Editing an antibody against an ArsR-type helix-turn-helix protein

The starting design is an antibody Fv that sits across helices and loops of an HTH arsR-type domain-containing protein from unclassified Candidatus Saccharibacteria. All structures and binding changes here come from computer predictions, not measurements.

Target sequence: MGEIQDIFYSLSDNSRLQIVQLLEQYENISVGELADALSLSSAAISQHMRMLEYAGVVRKERHGQRTCYQLQTQNPFIQDVLAIIHNSQIIYG

Starting design: VH: EVQLQQSGAELVRPGALVKLSCKASGFTFTNYTVHWVKQRPEQGLEWIGWILPSINATIYDPRFRGKASITADTSSNTAYLQLSSLTSEDAAVYYCATVRRYLGGRDDYWGQGTTLTVSA VL: DIQMTQSPSSLFASLGGKVTITCKASQDIYKYLAWFQHKPGKGPRLLIHYASRLQPGIPSRFSGSGSGRDYSFSISNLEPEDIATYYCLQDSAGWTFGGGTKLEIK

This is the structural model for those sequences.
């Protein structure tokens, strides 16, 4: 039993928190666009996305030749995590 | 009252640099994407790019790389569009827009536009 | 690079009538299509996003539909305040606007 622990572990990284914030605001963002936006290699983005996917935070979706990811917002816990991230940005930002 | 207030009209020389501003009032734009859009009568609306201020992430349309630079200052709730090496093709009305997505929904706020004129 | 072809470029219509505007994308945009109203001297106003989702406060006489590459937007029971230029926007990969449709009412 580690589903919640897996989610928190997958989000215990600055780049993965930034990815989640981008996914929330830019639906249908691709690995290439994430790499550009965060100034990371496509390989680094892909590794981050595999970790988030394994934890059930995102799911992969193919749009032609584009590999895209979407947040698993049908999971109420993921919605609560997004709210925490959003509120932390309002408070500290 | 929620609004985006853009800076006033600009008249600049070819080859110069200009910095346009877009200030949010009545809301905090930190978690909004801020887009810039160029409008010329014959070209319609052209997307320049966006910034997500909370993480300082930017994406540009390839046609505007090297021409445009988008920045934001979260402490003053203001976003900026810098245009370099100005030519007559840069003369346009420039809009800023803040977009925030919710589960199943979307908020857009648009500025009034800033007219940029380029003349010798 | 996604291209958007919007038709027609202009329309004349009567009060109380109905108009339909179409946009065709150069590739599948997976319903990431929005419709905007733009009046002179003001910024664009979002009417519909994700092809068919009406924004809060927008009258139900505005509607949108479509999927894949083909999308349409309709205004029924036309009113004088509907005089404007209308744009589609794809936001599947960057933003691309259609060429616009100028609506005039007689």
């Amino acid at each position: 039993m580690g589903e919640i622990q897996d989610i928190f572990y997958s989000l215990s990284d600055n780049s993965r928190l930034q990815i989640v914030q981008l996914l929330e605001q830019y639906e249908n963002i691709s690995v290439g666009e994430l790499a550009d936006a965060l100034s990371l290699s496509s390989a680094a983005i892909s590794q981050h996305m595999r970790m988030l996917e394994y934890a059930g935070v995102v799911r992969k979706e193919r749009h032609g030749q584009r590999t895209c990811y979407q947040l698993q917002t049908q999971n109420p816990f993921i919605q609560d995590v997004l709210a925490i991230i959003h509120n932390s940005q309002i408070i500290y930002g | 009252e929620v609004q985006l207030q853009q800076s006033g009209a600009e008249l600049v020389r070819p080859g110069a640099l200009v910095k346009l501003s877009c200030k949010a009032s009545g809301f905090t734009f930190t978690n909004y994407t801020v887009h810039w859009v160029k409008q010329r009568p014959e070209q319609g609306l052209e997307w320049i790019g966006w910034i997500l201020p909370s993480i300082n992430a930017t994406i540009y349309d390839p046609r505007f790389r090297g021409k445009a630079s988008i920045t934001a200052d979260t402490s003053s709730n203001t976003a900026y569009l810098q245009l370099s090496s100005l030519t007559s093709e840069d003369a346009a009305v420039y809009y800023c827009a803040t977009v925030r997505r919710y589960l199943g929904g979307r908020d857009d706020y648009w500025g009034q536009g800033t007219t940029l004129t380029v003349s010798a | 690079d996604i291209q958007m072809t919007q038709s027609p470029s202009s329309l004349f219509a009567s009060l109380g009538g109905k108009v339909t505007i179409t946009c065709k994308a150069s590739q599948d945009i997976y319903k990431y299509l929005a419709w905007f109203q733009h009046k002179p001297g003001k910024g664009p106003r979002l009417l519909i996003h994700y092809a068919s989702r009406l924004q809060p406060g927008i009258p139900s006489r505005f509607s949108g539909s479509g999927s894949g590459r083909d999308y349409s937007f309709s205004i029924s029971n036309l009113e004088p305040e509907d005089i404007a230029t209308y744009y589609c926007l794809q936001d599947s990969a960057g933003w691309t606007f259609g060429g616009g449709t100028k609506l005039e009412i007689k």

H: and L: mark the antibody's heavy and light chains, each numbered sequentially, and target residues have no prefix. CDR-H2 covers a largely hydrophobic patch formed by L22, Y26 and A37. CDR-H1 and CDR-H3 reach Q25 and H86, while the light chain meets the loop from Y26 to N28 and the region around H63. Each trial edits the working design, meaning the best so far.

What happens with L:Y30E and L:Y32R in CDR-L1, plus L:D91T in CDR-L3? The variant ranks lower. L:R32 forms a salt bridge with E27 but gives up the tyrosine's contacts with N28 and Q70. L:E30 trades packing on H63 and a hydrogen bond to G64 for a position near the like-charged E61, while L:T91 makes no lasting contact. Repulsion and lost aromatic packing may outweigh the new bridge.

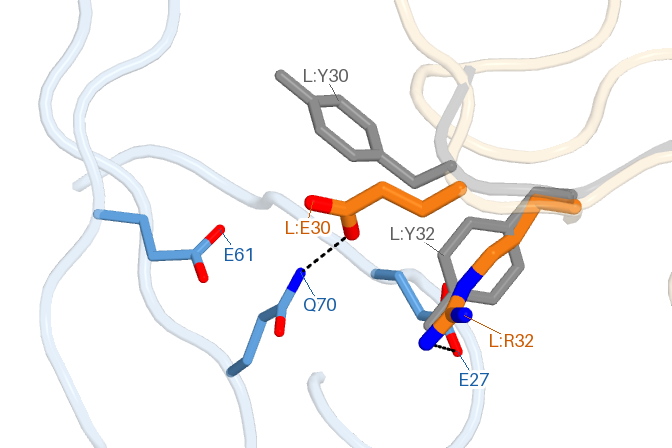
L:Y32R and L:Y30E near E27, E61 and Q70, with the old binder overlaid on the new pose, old side chains gray, new ones orange and target residues blue. Here and below, any dashes link polar atoms that lie close in one sampled model; only those that persist from model to model count as bonds in the text.

How do H:N31I, H:I59P and H:R100Q, one in each heavy-chain CDR, fare together? They come out behind in the prediction, with no reliable placement on the target. The original residues packed against H86 and Q89, packed against Y26, E33 and A37, and hydrogen-bonded to H86, respectively. No single edit can be blamed.

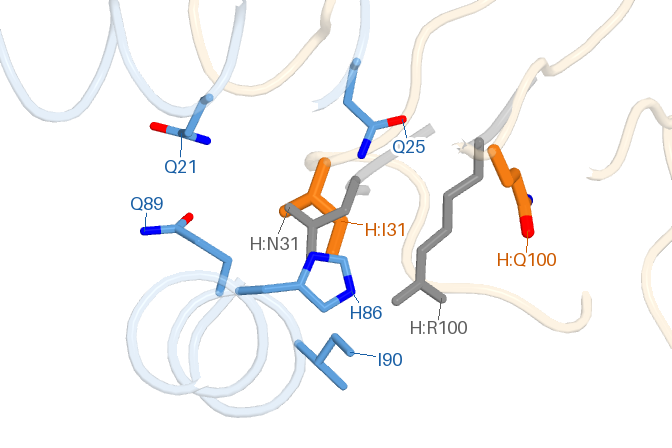
H:N31I and H:R100Q with Q25, H86 and Q89.

What about H:I59V in CDR-H2, H:L103D in CDR-H3 and L:G94N in CDR-L3? Computed binding goes down. The shorter H:V59 keeps A37 but loses Y26 and E33, and H:D103 abandons the leucine's packing on T73 and Q79. L:N94 only grazes E33, losing the glycine's backbone bond to Y26. Reduced hydrophobic contact is a plausible cause.

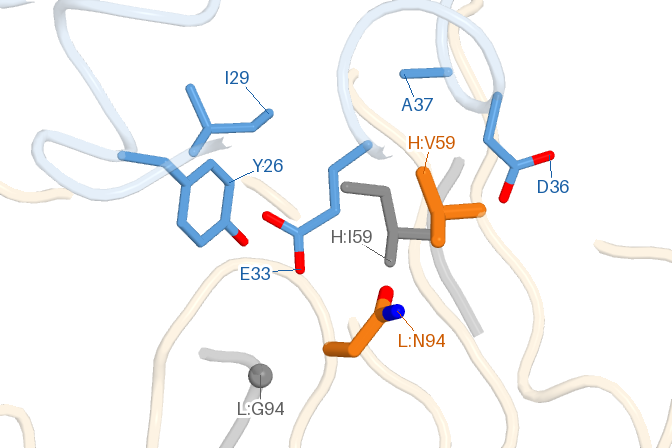
H:I59V and L:G94N with Y26, E33 and A37.

Do H:L52Y and H:A57G in CDR-H2, with L:G94L, change the ranking? It stays about level, so the working design stands. H:Y52 adds Q25 to its packing on Q21 and L22, L:L94 rests on E33, and H:T33 and H:H35 gain hydrogen bonds to Y26. However, H:G57 nearly loses A37, and L:S92 stops bonding to N28. Gains and losses may cancel.

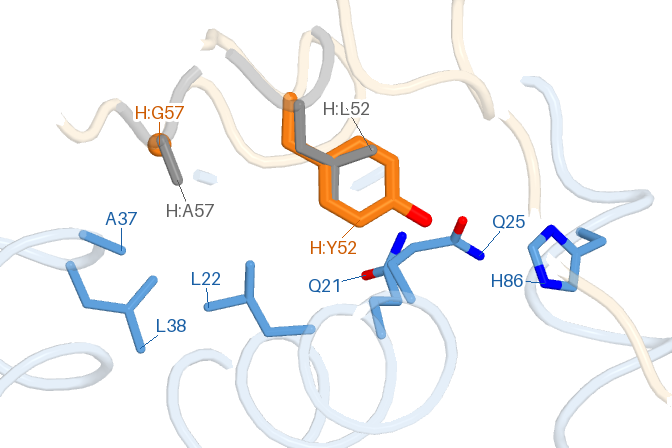
H:L52Y and H:A57G with Q21, L22, Q25 and A37.

What does L:G94R do alone? Predicted affinity is higher, and the edit enters the working design. In place of glycine's backbone bond to Y26, arginine forms salt bridges with E33 and D36, acidic neighbors on one helix face. H:T33 and H:H35 again bond to Y26 as L:S92 releases N28. Since that exchange also accompanied leucine without a net gain, charge pairing is the likelier explanation.

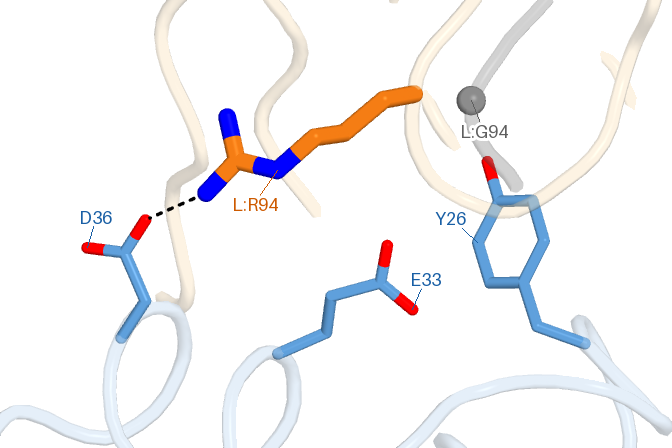
L:G94R with Y26, E33 and D36.

How does H:I59R in CDR-H2 fare? It ranks far lower, and no dependable pose emerges. The isoleucine packed against E33 and A37. Although acidic residues are nearby, this spot seems to need a compact, nonpolar side chain, and a long, charged one may crowd it.

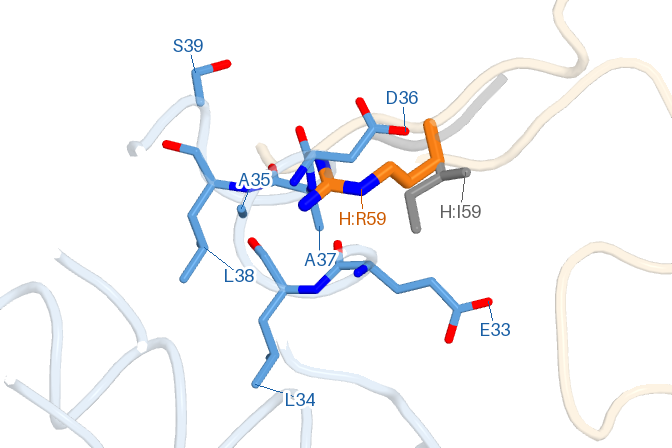
H:I59R overlaid on the earlier design's pose, near E33, D36 and A37.

What follows from L:S92A, which removes a hydroxyl from CDR-L3? Computed binding goes down sharply. Serine only brushed Y26 and N28, and alanine brushes N28 and R66. Elsewhere, H:T33 and H:H35 lose their hydrogen bonds to Y26, despite some new contacts from H:I59 and L:Y32. The effect may be indirect, through how the antibody sits.

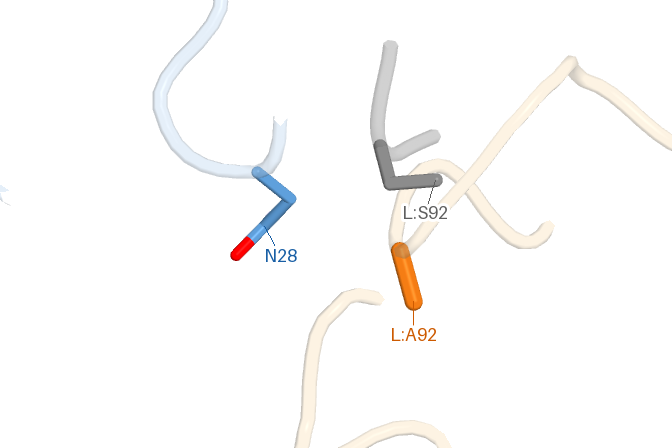
L:S92A beside N28, with the old binder overlaid on the new pose.

And H:R101N in CDR-H3? This edit is predicted to be helpful and is carried forward. Asparagine keeps the backbone hydrogen bond to Q25 and adds a bond to that residue's main chain. A short amide may suit this end of the helix better than a long, flexible arginine.

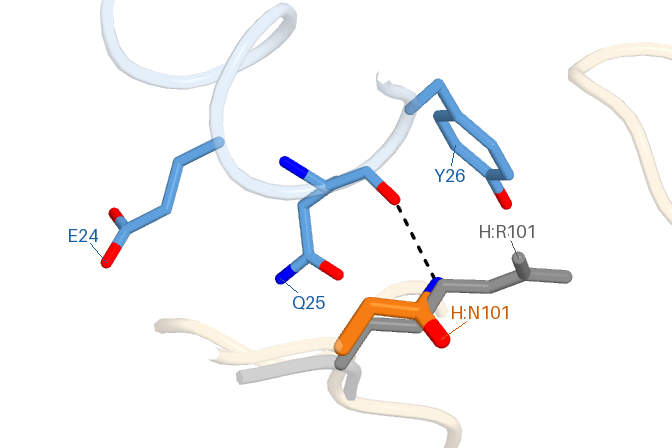
H:R101N with E24, Q25 and Y26.

What is the effect of H:V99R, also in CDR-H3? Predicted affinity is much lower. Both residues make only marginal contact with Q25, but L:A93 loses its packing on Y26 and I29, and L:R94 loses its bridge to E33. The bulky, charged side chain may disturb the neighboring loops.

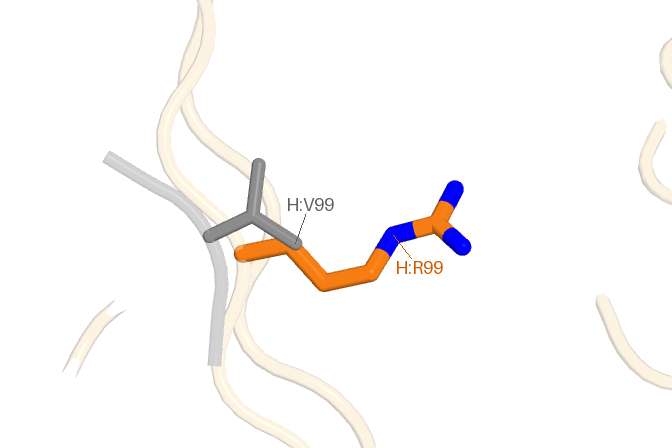
H:V99R, with no target residue close enough to be drawn.

How does H:T33I in CDR-H1 compare? It comes out far behind in the prediction, without a trustworthy pose. Threonine packed against Q25 and Y26 and hydrogen-bonded to Y26. Isoleucine is similarly branched but larger and lacks the hydroxyl, so either crowding or the missing bond could be responsible.

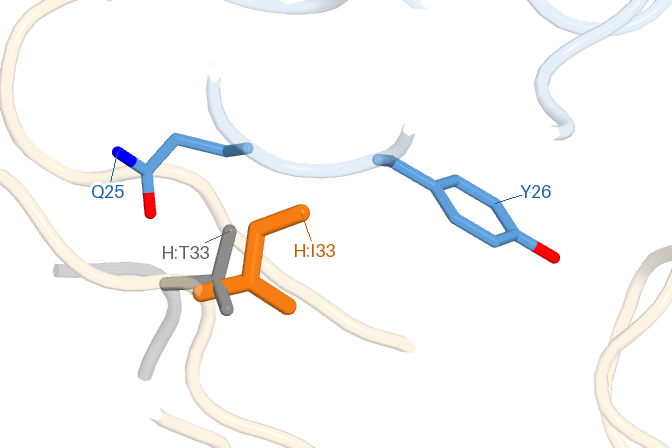
H:T33I with Q25 and Y26.

What does L:S92A do now that H:N101 is present? It again ranks lower, though less severely. Alanine brushes Y26 and N28 just as serine does, and H:L52 even gains packing on L22. The contacts do not explain the drop.

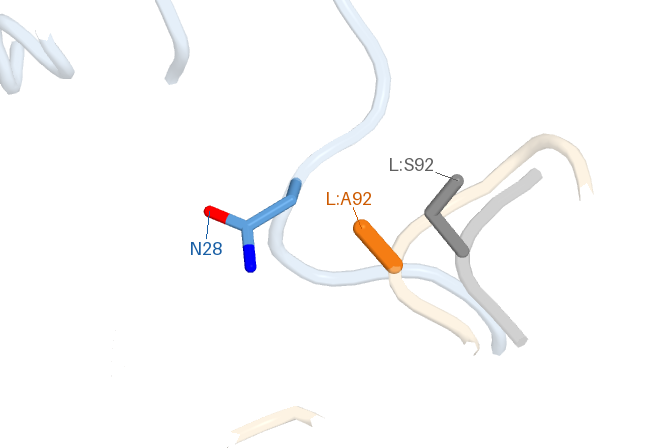
L:S92A beside N28.

What comes of combining H:I59V, H:R100K and L:Y32M? The set is predicted to be very harmful, and its placement is uncertain. H:I59 had packed on E33 and A37, H:R100 had grazed Q25 and H86, and L:Y32 had bonded to E27 and packed on N28. Even fairly conservative edits can be costly together, though their separate shares are unknown.

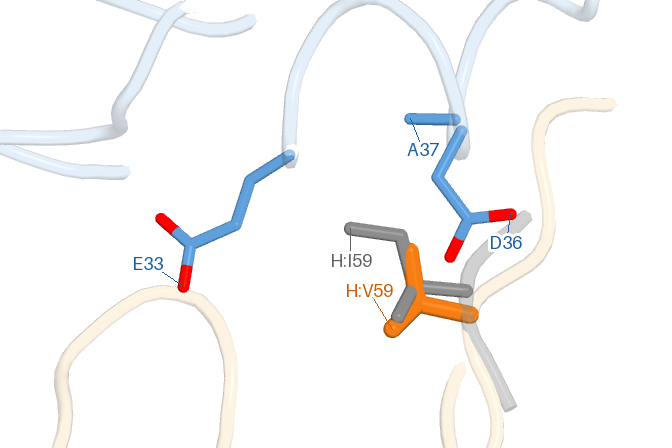
H:I59V with E33, D36 and A37.

Where does L:S92N land? It is predicted to be harmless but no improvement, so serine stays. Asparagine lightly touches E33 and R66 as well as Y26 and N28. Taken with the alanine results, this suggests a preference for a small polar residue here.

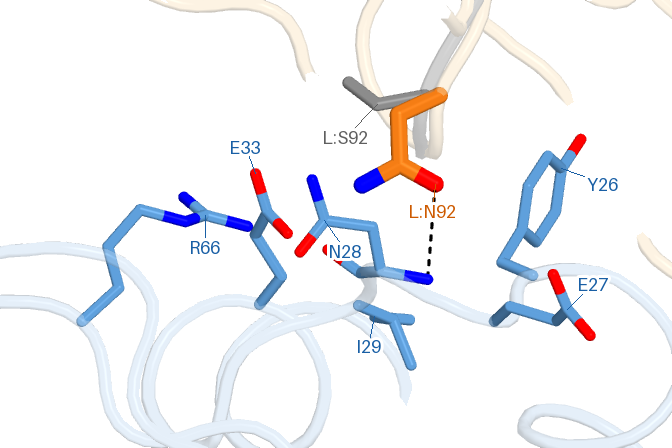
L:S92N with Y26, N28, E33 and R66.

What do H:T30V in CDR-H1, L:Y32Q and L:R94F do together? Predicted affinity is lower. H:V30 packs more closely on Q89, but L:Q32 keeps only the N28 contact and loses the bond to E27. L:F94 merely skims E33 and cannot form the salt bridges to E33 and D36. The light-chain losses probably outweigh the added packing.

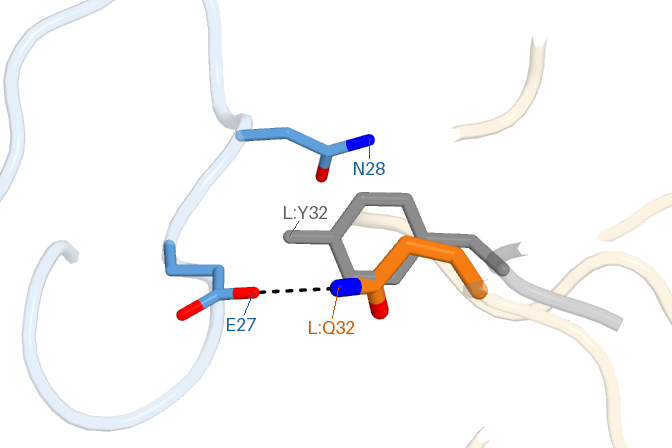
L:Y32Q with E27 and N28.

What about L:Y32E by itself? Computed binding goes down steeply, and the pose becomes unreliable. Tyrosine hydrogen-bonded to E27 and packed on N28. Glutamate removes the ring and would bring a negative charge beside E27, both plausible costs.

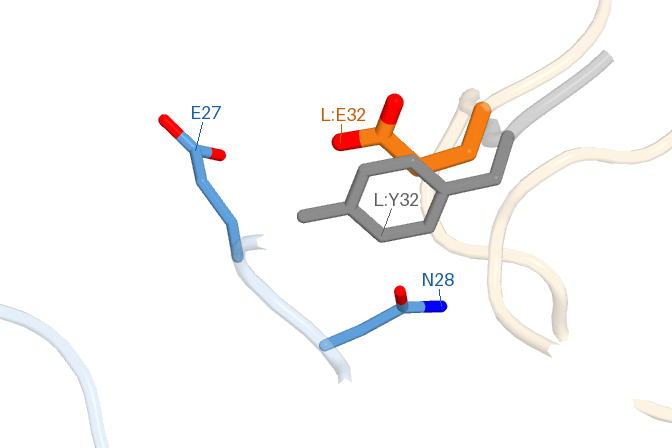
L:Y32E overlaid on the earlier design's pose, near E27 and N28.

How do H:N31Y in CDR-H1, H:T58M in CDR-H2 and L:A93I in CDR-L3 perform? They rank lower. H:Y31 packs on Q89 but forfeits the asparagine's hydrogen bonds to Q25 and H86. H:M58 gains a main-chain bond to A37, and L:I93 keeps alanine's partners, Y26, I29 and E33. The H:H35 bond to Y26 and the L:R94 bridge to E33 also disappear, so lost polar contacts may explain the decline.

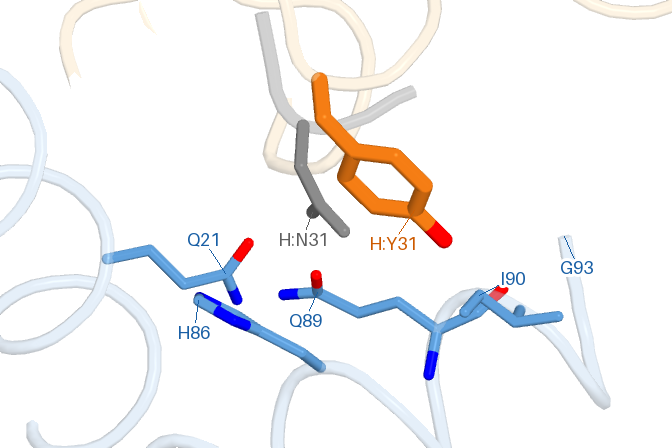
H:N31Y with Q21, H86 and Q89.

What results from H:F29D in CDR-H1, with H:L52Y and H:T58I in CDR-H2? The variant comes out ahead in the prediction, and all three edits are kept. Where phenylalanine had no lasting contact, H:D29 hydrogen-bonds to H86 and packs on Q89. H:Y52 turns glancing contacts with Q21, L22 and Q25 into packing, and H:I58 forms a main-chain bond to A37. Nearby, H:T28 and H:T30 gain main-chain bonds to I91 and Q89. The broader interface probably helps, but no edit is isolated.

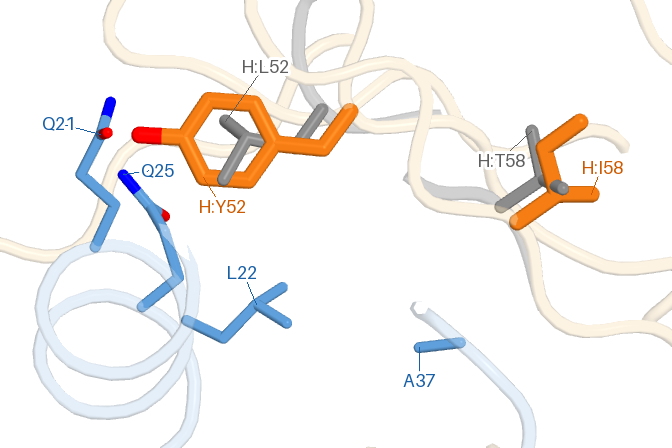
H:L52Y and H:T58I with Q21, L22, Q25 and A37.

The best design overall carries L:G94R, H:R101N, H:F29D, H:L52Y and H:T58I. It ranks far higher than the start, with a confidently predicted interface.

Final design: VH: EVQLQQSGAELVRPGALVKLSCKASGFTDTNYTVHWVKQRPEQGLEWIGWIYPSINAIIYDPRFRGKASITADTSSNTAYLQLSSLTSEDAAVYYCATVRNYLGGRDDYWGQGTTLTVSA VL: DIQMTQSPSSLFASLGGKVTITCKASQDIYKYLAWFQHKPGKGPRLLIHYASRLQPGIPSRFSGSGSGRDYSFSISNLEPEDIATYYCLQDSARWTFGGGTKLEIK

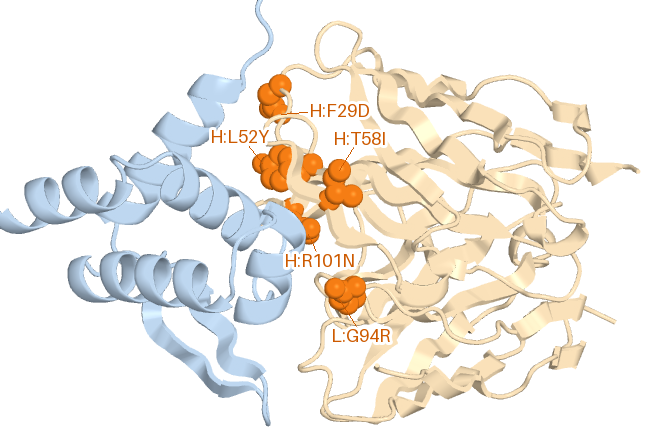
The final complex, with the target pale blue, the binder pale orange and side chains that differ from the start as orange spheres.

Against this target, the predictions favor a hydrophobic center with well-matched polar groups around it. H:W50, H:Y52, H:I55, H:A57 and H:I59 cover the surface around L22, Y26 and A37, while H:T33 and H:H35 hydrogen-bond to Y26. The clearest gains come from arginine at L:94, facing E33 and D36, and a short amide at H:101, facing Q25. They also favor keeping tyrosine at L:32 beside E27 and N28, and serine or asparagine at L:92. Evidence from combined edits alone supports polar H:D29 and H:N31 near H86, tyrosine at L:30 and leucine at H:103.

The predictions argue against acidic side chains near E27 and possibly E61, and against removing the polar group at H:33 or L:92. They also disfavor arginine at H:59 or H:99. Positive charge appears useful where it can reach the acidic helix face without displacing nonpolar packing.